Client: The target is methylmalonyl-CoA epimerase from Virgibacillus: MQNLAHIAIAVKSIEKALPFYTDLLGIPLKYTEIIPSEAIKAAFLQLGEVSIELMEPINATSTIQRFIDKRGEGIHHIAFEVAKLEKQLTKLSEAGVRLVDKQPRPGASGSQVAFIHPSAANGVLLELCQHNHTTGN

The starting minibinder is: GVSEEEFEKQFGSNRALRLSYLLFDDEEDWERFKKEYDKIIDELRKKYGEFKSIEELIAEFLKRHNELLNKILDEIENR

Predicted starting complex, target first:
Amino acid sequence: MQNLAHIAIAVKSIEKALPFYTDLLGIPLKYTEIIPSEAIKAAFLQLGEVSIELMEPINATSTIQRFIDKRGEGIHHIAFEVAKLEKQLTKLSEAGVRLVDKQPRPGASGSQVAFIHPSAANGVLLELCQHNHTTGN
Amino acid sequence: GVSEEEFEKQFGSNRALRLSYLLFDDEEDWERFKKEYDKIIDELRKKYGEFKSIEELIAEFLKRHNELLNKILDEIENR
């Protein structure tokens, strides 16, 4: 079974962007986090079972700042929750779909993740993620 | 020194690499960048215990990551 897991949005400023989501759309902020290795501040909003991740660059050399400079603010990637990531990647590969990550990688909260080349998704960078169904497995 | 657990928490996902994917219009440029990025991570994985703190290791990573991005993106811009 697959579900929408999160939508990651590049923004210039979380402080300026956040009120639209929280105050006007009523989508609650869960928490913010500085992610130093990615040079971003992230705000995680809860829309039902879906998380919206606003990504703000913390300095001018951030990859996200470079993305904004090239493409403007907007959706960076979309993530789907999948039940069996390795099987899904094998199926995609056998069908000729290009993969950014050919094998699962560790992700947040003990998840496994992989990015799919945007050519298969009309220019959208897709992430597939799998969380364990039970503790530790 | 930095532990394996601390290192993998910061770098095991390779999300910093994947966040840079859309900066490249040409797949060949992406693959060149990824190859060099992987070398940086491999070097740090071999010596994370030599760093006094995870913050010091992250600073070294960001320095090398930014230098790599600047080098490759400048080469692309000047092509």

Consultant: All structures and binding effects here are computed predictions, not measurements.

Client: What is the net effect of leucine in place of the binder's Phe61 and asparagine in place of Leu73?

Consultant: No net effect is predicted, so the starting design stays. Phe61 only grazes target Ser37, and Leu73 target Arg66. Neither replacement makes a lasting contact, but there seems little to lose.

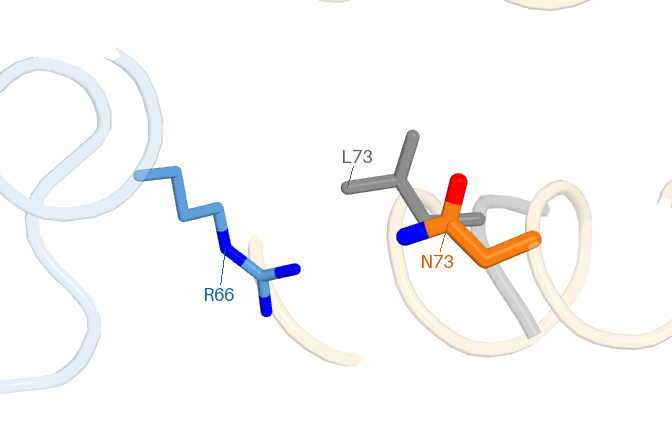
Asparagine in place of Leu73 near target Arg66, with the old side chain gray, the new orange and target residues blue. Each close-up shows one of several predicted models, with close polar atoms joined by dashes; the text goes by what most predictions agree on, which may be fewer bonds.

Client: Does a variant with leucine in place of Phe11 and isoleucine in place of Leu19 bind more tightly?

Consultant: No, predicted binding is weaker, and both are dropped. Phe11 rests against target Ser37, which the smaller leucine hardly reaches. Isoleucine, branched nearer the backbone, keeps target Glu38 but trades Met55 for Thr63, Ile64 and more contact with His76. Either mutation could be responsible.

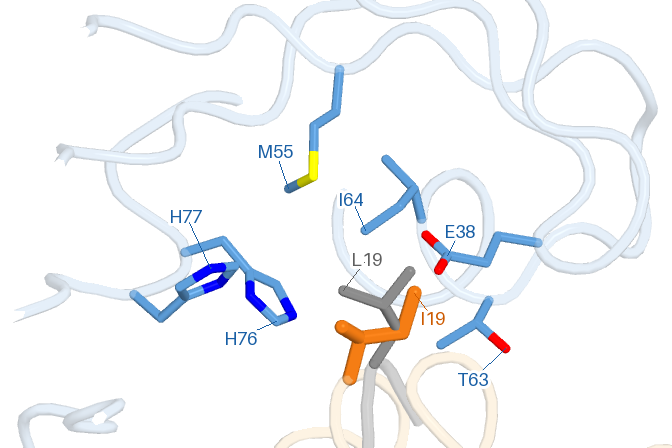
Isoleucine in place of Leu19, with target Glu38, Met55, Thr63, Ile64 and His76.

Client: How do alanine in place of Leu23 and glutamine in place of Glu27 compare?

Consultant: That variant probably underperforms the starting design, which stays. Alanine loses Leu23's hydrophobic contact with target Phe67. Neutral glutamine turns a salt bridge with target Arg98 into a hydrogen bond and gives up the bond to His117. Both losses may matter.

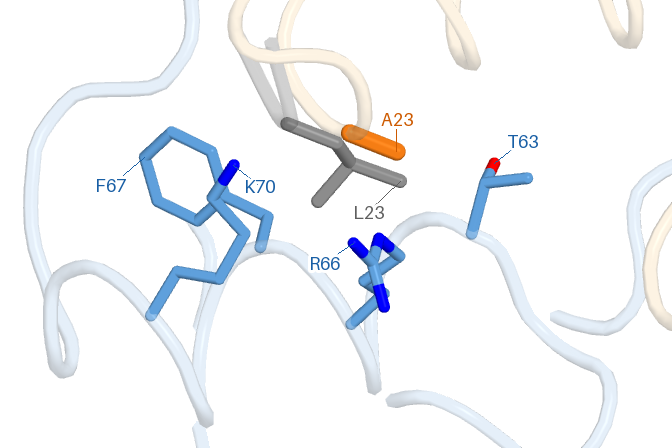
Alanine in place of Leu23, with target Thr63, Arg66, Phe67 and Lys70.

Client: How does aspartate in place of Asn14 alter recognition?

Consultant: Predicted recognition improves, making this the best design so far. The loop asparagine only brushes target Arg105, whereas aspartate, similar in size but negative, lies against it and forms a salt bridge. That pairing likely explains the gain, though binder Arg18 also picks up target Glu127.

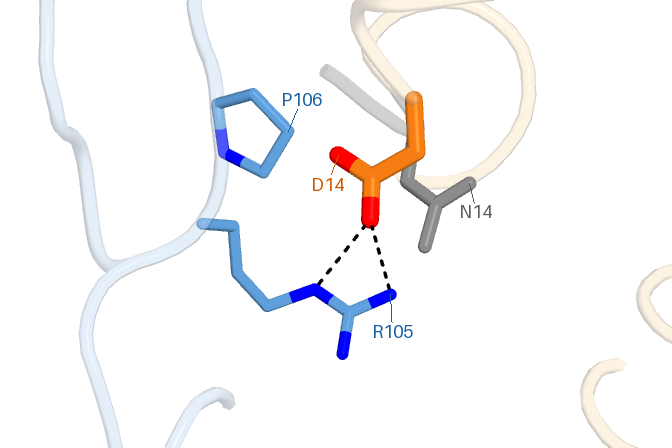
Aspartate in place of Asn14, with target Arg105 and Pro106.

Client: Is binding stronger with glycine in place of Asn70?

Consultant: No, it appears comparable in the predictions, so asparagine stays. Its hydrogen bond from the fourth helix to target Arg66 disappears, while binder Leu73 settles against that arginine. The bond seems dispensable.

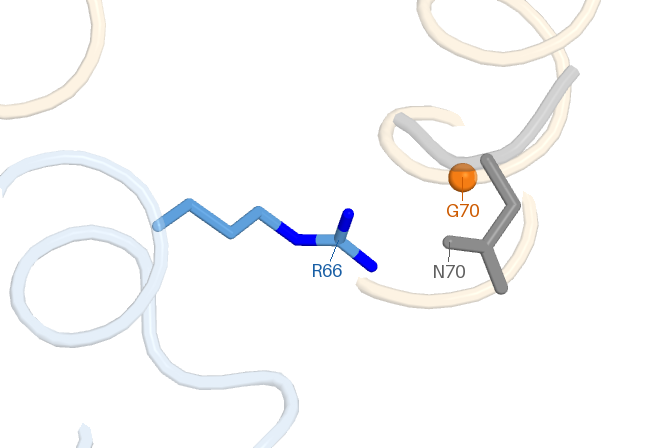
Glycine in place of Asn70, with target Arg66.

Client: What is the net effect of alanine in place of Gln10?

Consultant: A net gain in predicted binding, and the mutation is carried forward. Both residues hydrogen-bond to target Ser37 through the backbone, so the contacts don't explain it. Alanine may simply suit the first helix.

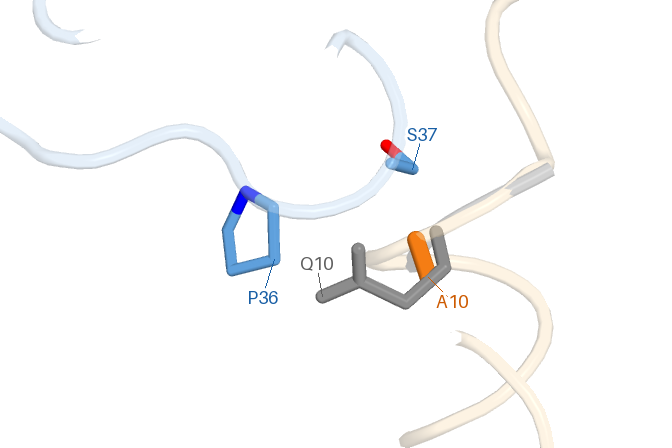
Alanine in place of Gln10, with target Pro36 and Ser37.

Client: Does lysine in place of Arg18 tighten binding?

Consultant: No, predicted binding is essentially unchanged, and arginine stays. On the target's strands, arginine touches Val113 and Phe115 and pairs with Glu127. Lysine touches Val100 and Phe115 and pairs with Asp101, but approaches the positive Arg105. The exchanges may cancel out.

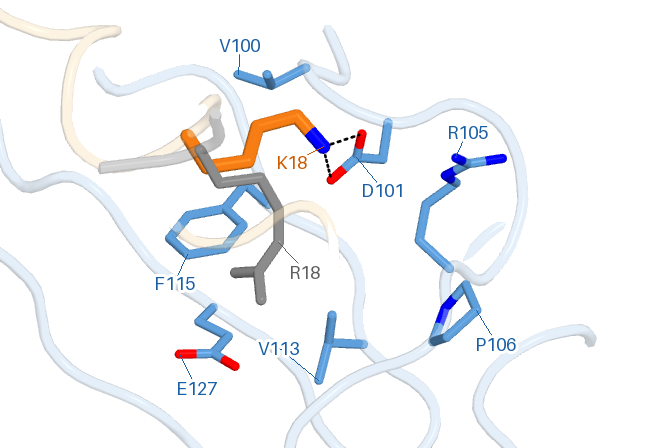
Lysine in place of Arg18, with target Val100, Asp101, Arg105, Val113, Phe115 and Glu127.

Client: How does glutamate in place of Asn66 compare with the best design so far?

Consultant: It probably underperforms, so it is dropped. Both side chains lie against target Thr61, and the new charge gains no salt bridge. The contacts offer no clear cause.

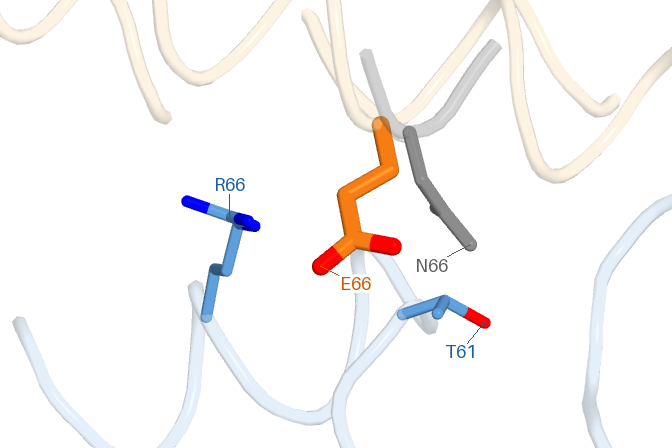
Glutamate in place of Asn66, with target Thr61 and Arg66.

Client: How do histidine in place of Leu19 and arginine in place of Asp38 alter recognition?

Consultant: Predicted recognition worsens sharply, and neither is kept. Histidine leaves target Glu38 and Met55 for Ile64 and His76. The new arginine puts positive charge beside target Arg105, and binder Asp14 no longer nestles against that residue. Poorer packing and repulsion could both contribute.

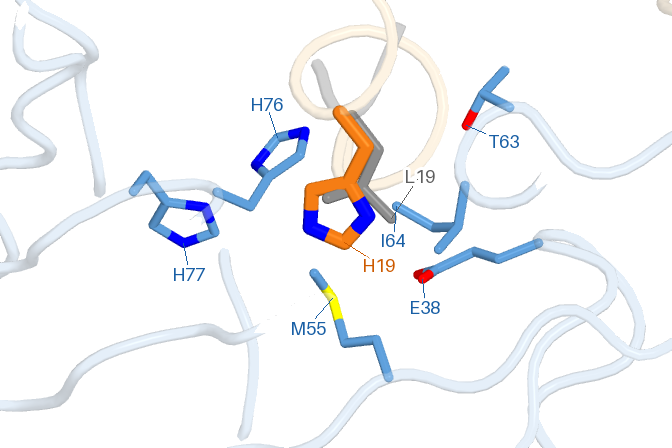
Histidine in place of Leu19, with target Glu38, Met55, Ile64 and His76.

Client: Is binding stronger with phenylalanine in place of Leu69?

Consultant: No, the predictions look comparable, so leucine stays. The ring keeps leucine's contact with target Arg66 and adds Thr63, but the extra bulk apparently buys nothing.

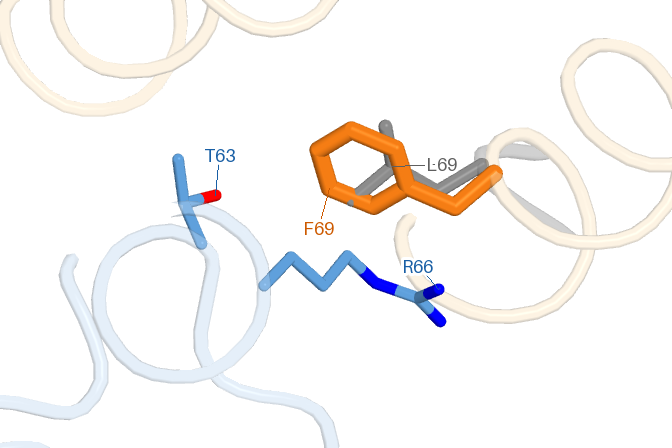
Phenylalanine in place of Leu69, with target Thr63 and Arg66.

Client: What is the net effect of histidine in place of Tyr21?

Consultant: A large net loss in predicted binding, so tyrosine stays. From the second helix, it covers target Val100, Pro118 and Leu125 and hydrogen-bonds to His117. Histidine touches Val100, His117 and Pro118 but loses Leu125 and the bond. This mostly hydrophobic patch likely needs the larger ring.

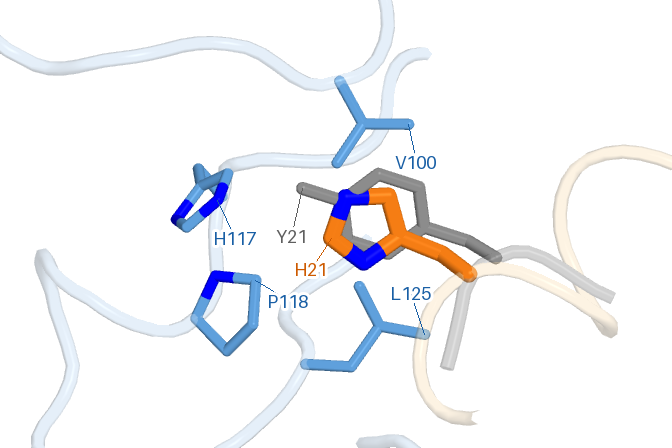
Histidine in place of Tyr21, with target Val100, His117, Pro118 and Leu125.

Client: Does phenylalanine in place of Arg15 tighten binding?

Consultant: No, predicted binding is far weaker, and arginine is retained. It forms salt bridges with target Glu38 and Glu53. Phenylalanine still touches Glu38 but can pair with neither, suggesting that this acidic spot needs a positive partner.

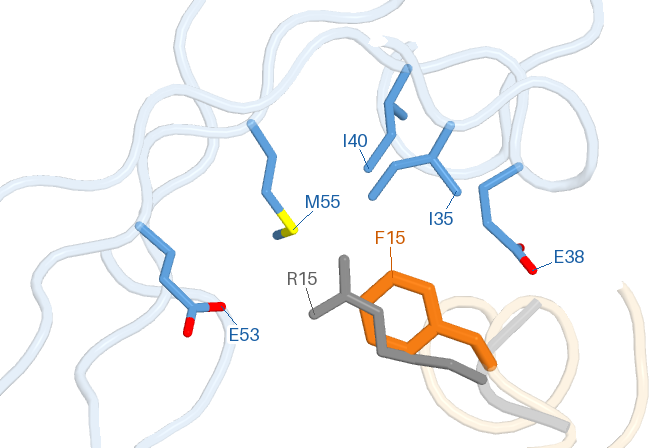
Phenylalanine in place of Arg15, with target Glu38 and Glu53.

Client: How do methionine in place of Arg18 and aspartate in place of Asn70 compare?

Consultant: The variant probably outperforms the best design so far, and takes its place. Methionine gives up target Glu127 and Val113 but lays an uncharged chain against Val100 and Phe115. Aspartate turns the hydrogen bond with target Arg66 into a salt bridge. Both are plausible gains, but neither is tested alone.

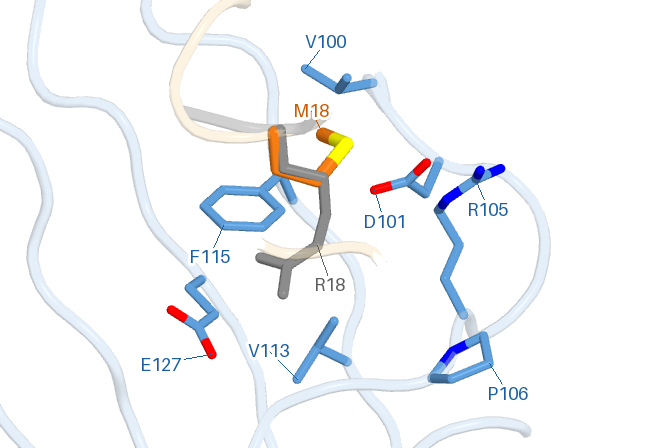
Methionine in place of Arg18, with target Val100, Val113, Phe115 and Glu127.

Client: How do glycine in place of Ser13 and lysine in place of Leu62 alter recognition?

Consultant: Predicted recognition worsens greatly, and both are dropped. Serine sits against target Gly107, which glycine only skims. Lysine, like leucine, scarcely meets the target, and binder Phe11 loses target Ser37. A looser loop or disturbed binder packing might be responsible.

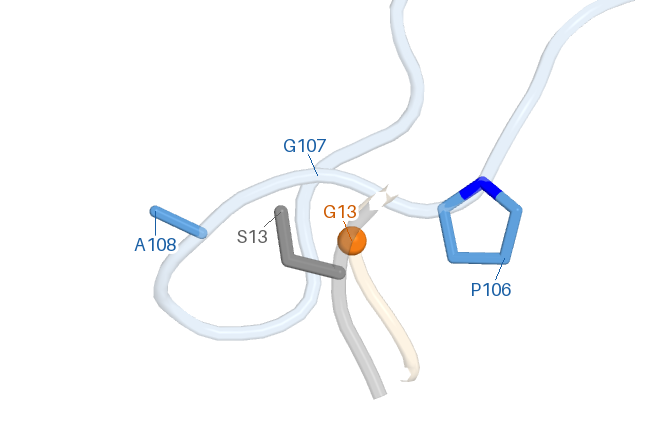
Glycine in place of Ser13, with target Pro106 and Gly107.

Client: Is binding stronger with alanine in place of Ser13 and phenylalanine in place of Leu62?

Consultant: No, it is predicted to be much weaker, so neither is kept. Alanine preserves the contact with target Gly107, and phenylalanine presses against Ser37, Glu38 and Ala39. Yet backbone bonds vanish between binder Asp14 and target Pro106, and between binder Leu22 and target Arg71. The ring may shift the binder, or the loop may need serine's hydroxyl.

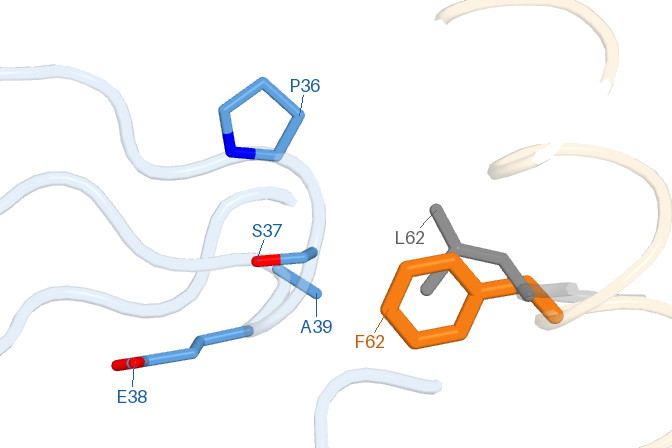
Phenylalanine in place of Leu62, with target Pro36, Ser37, Glu38 and Ala39.

Client: What is the net effect of glutamate in place of Leu19 and aspartate in place of Leu22?

Consultant: A large predicted loss, and both leucines stay. Glutamate loses target Met55 and brings like charge close to Glu38. Aspartate keeps target Phe67 and forms a salt bridge with Arg71, but loses His76 and Leu125. One ion pair probably cannot repay putting two acids where hydrophobic side chains fit.

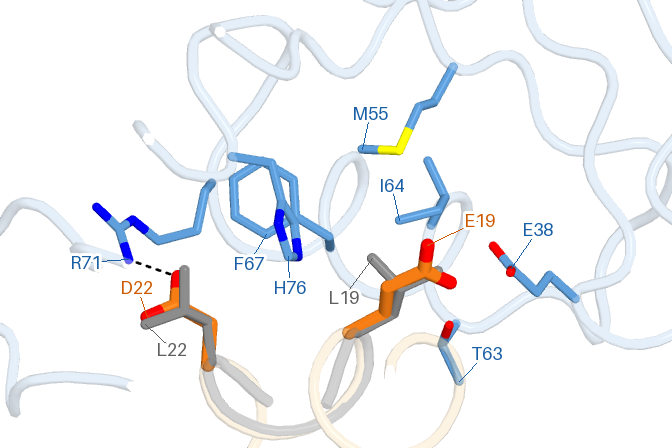
Glutamate in place of Leu19 and aspartate in place of Leu22, with target Glu38, Met55, Phe67, Arg71 and His76.

Client: Which design is best overall?

Consultant: The one carrying Ala10, Asp14, Met18 and Asp70. It is predicted to bind far better than the starting design, with a confidently modelled interface: GVSEEEFEKAFGSDRALMLSYLLFDDEEDWERFKKEYDKIIDELRKKYGEFKSIEELIAEFLKRHNELLDKILDEIENR

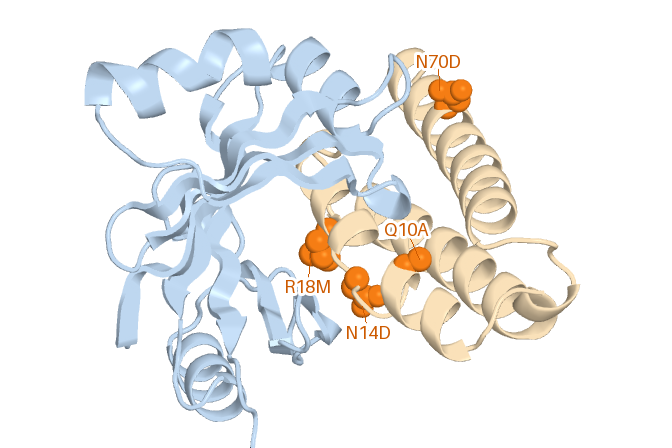
The final complex, with the target pale blue, the binder pale orange and side chains that differ from the start as orange spheres.

Client: What does this target want from a binder?

Consultant: The predictions favor a second helix that combines charge with hydrophobic packing. Binder Arg15 pairs with target Glu38 and Glu53, and Tyr21 covers target Val100, Pro118 and Leu125. Binder leucines 19, 22 and 23 meet target Met55, Leu125 and Phe67, respectively, though they are only ever changed alongside another residue.

Around that helix, the predictions favor acids facing the target's arginines: most clearly Asp14 at Arg105, and less certainly Glu27 at Arg98 and Asp70 at Arg66. Alanine suits binder position 10, and methionine appears to suit 18.

They argue against removing Arg15's charge, shrinking Tyr21 or putting glutamate at binder position 66. Paired mutations also caution against polar replacements for those leucines, arginine at 38 and disturbing Ser13 or Leu62. Extra contacts alone do not ensure better predicted binding.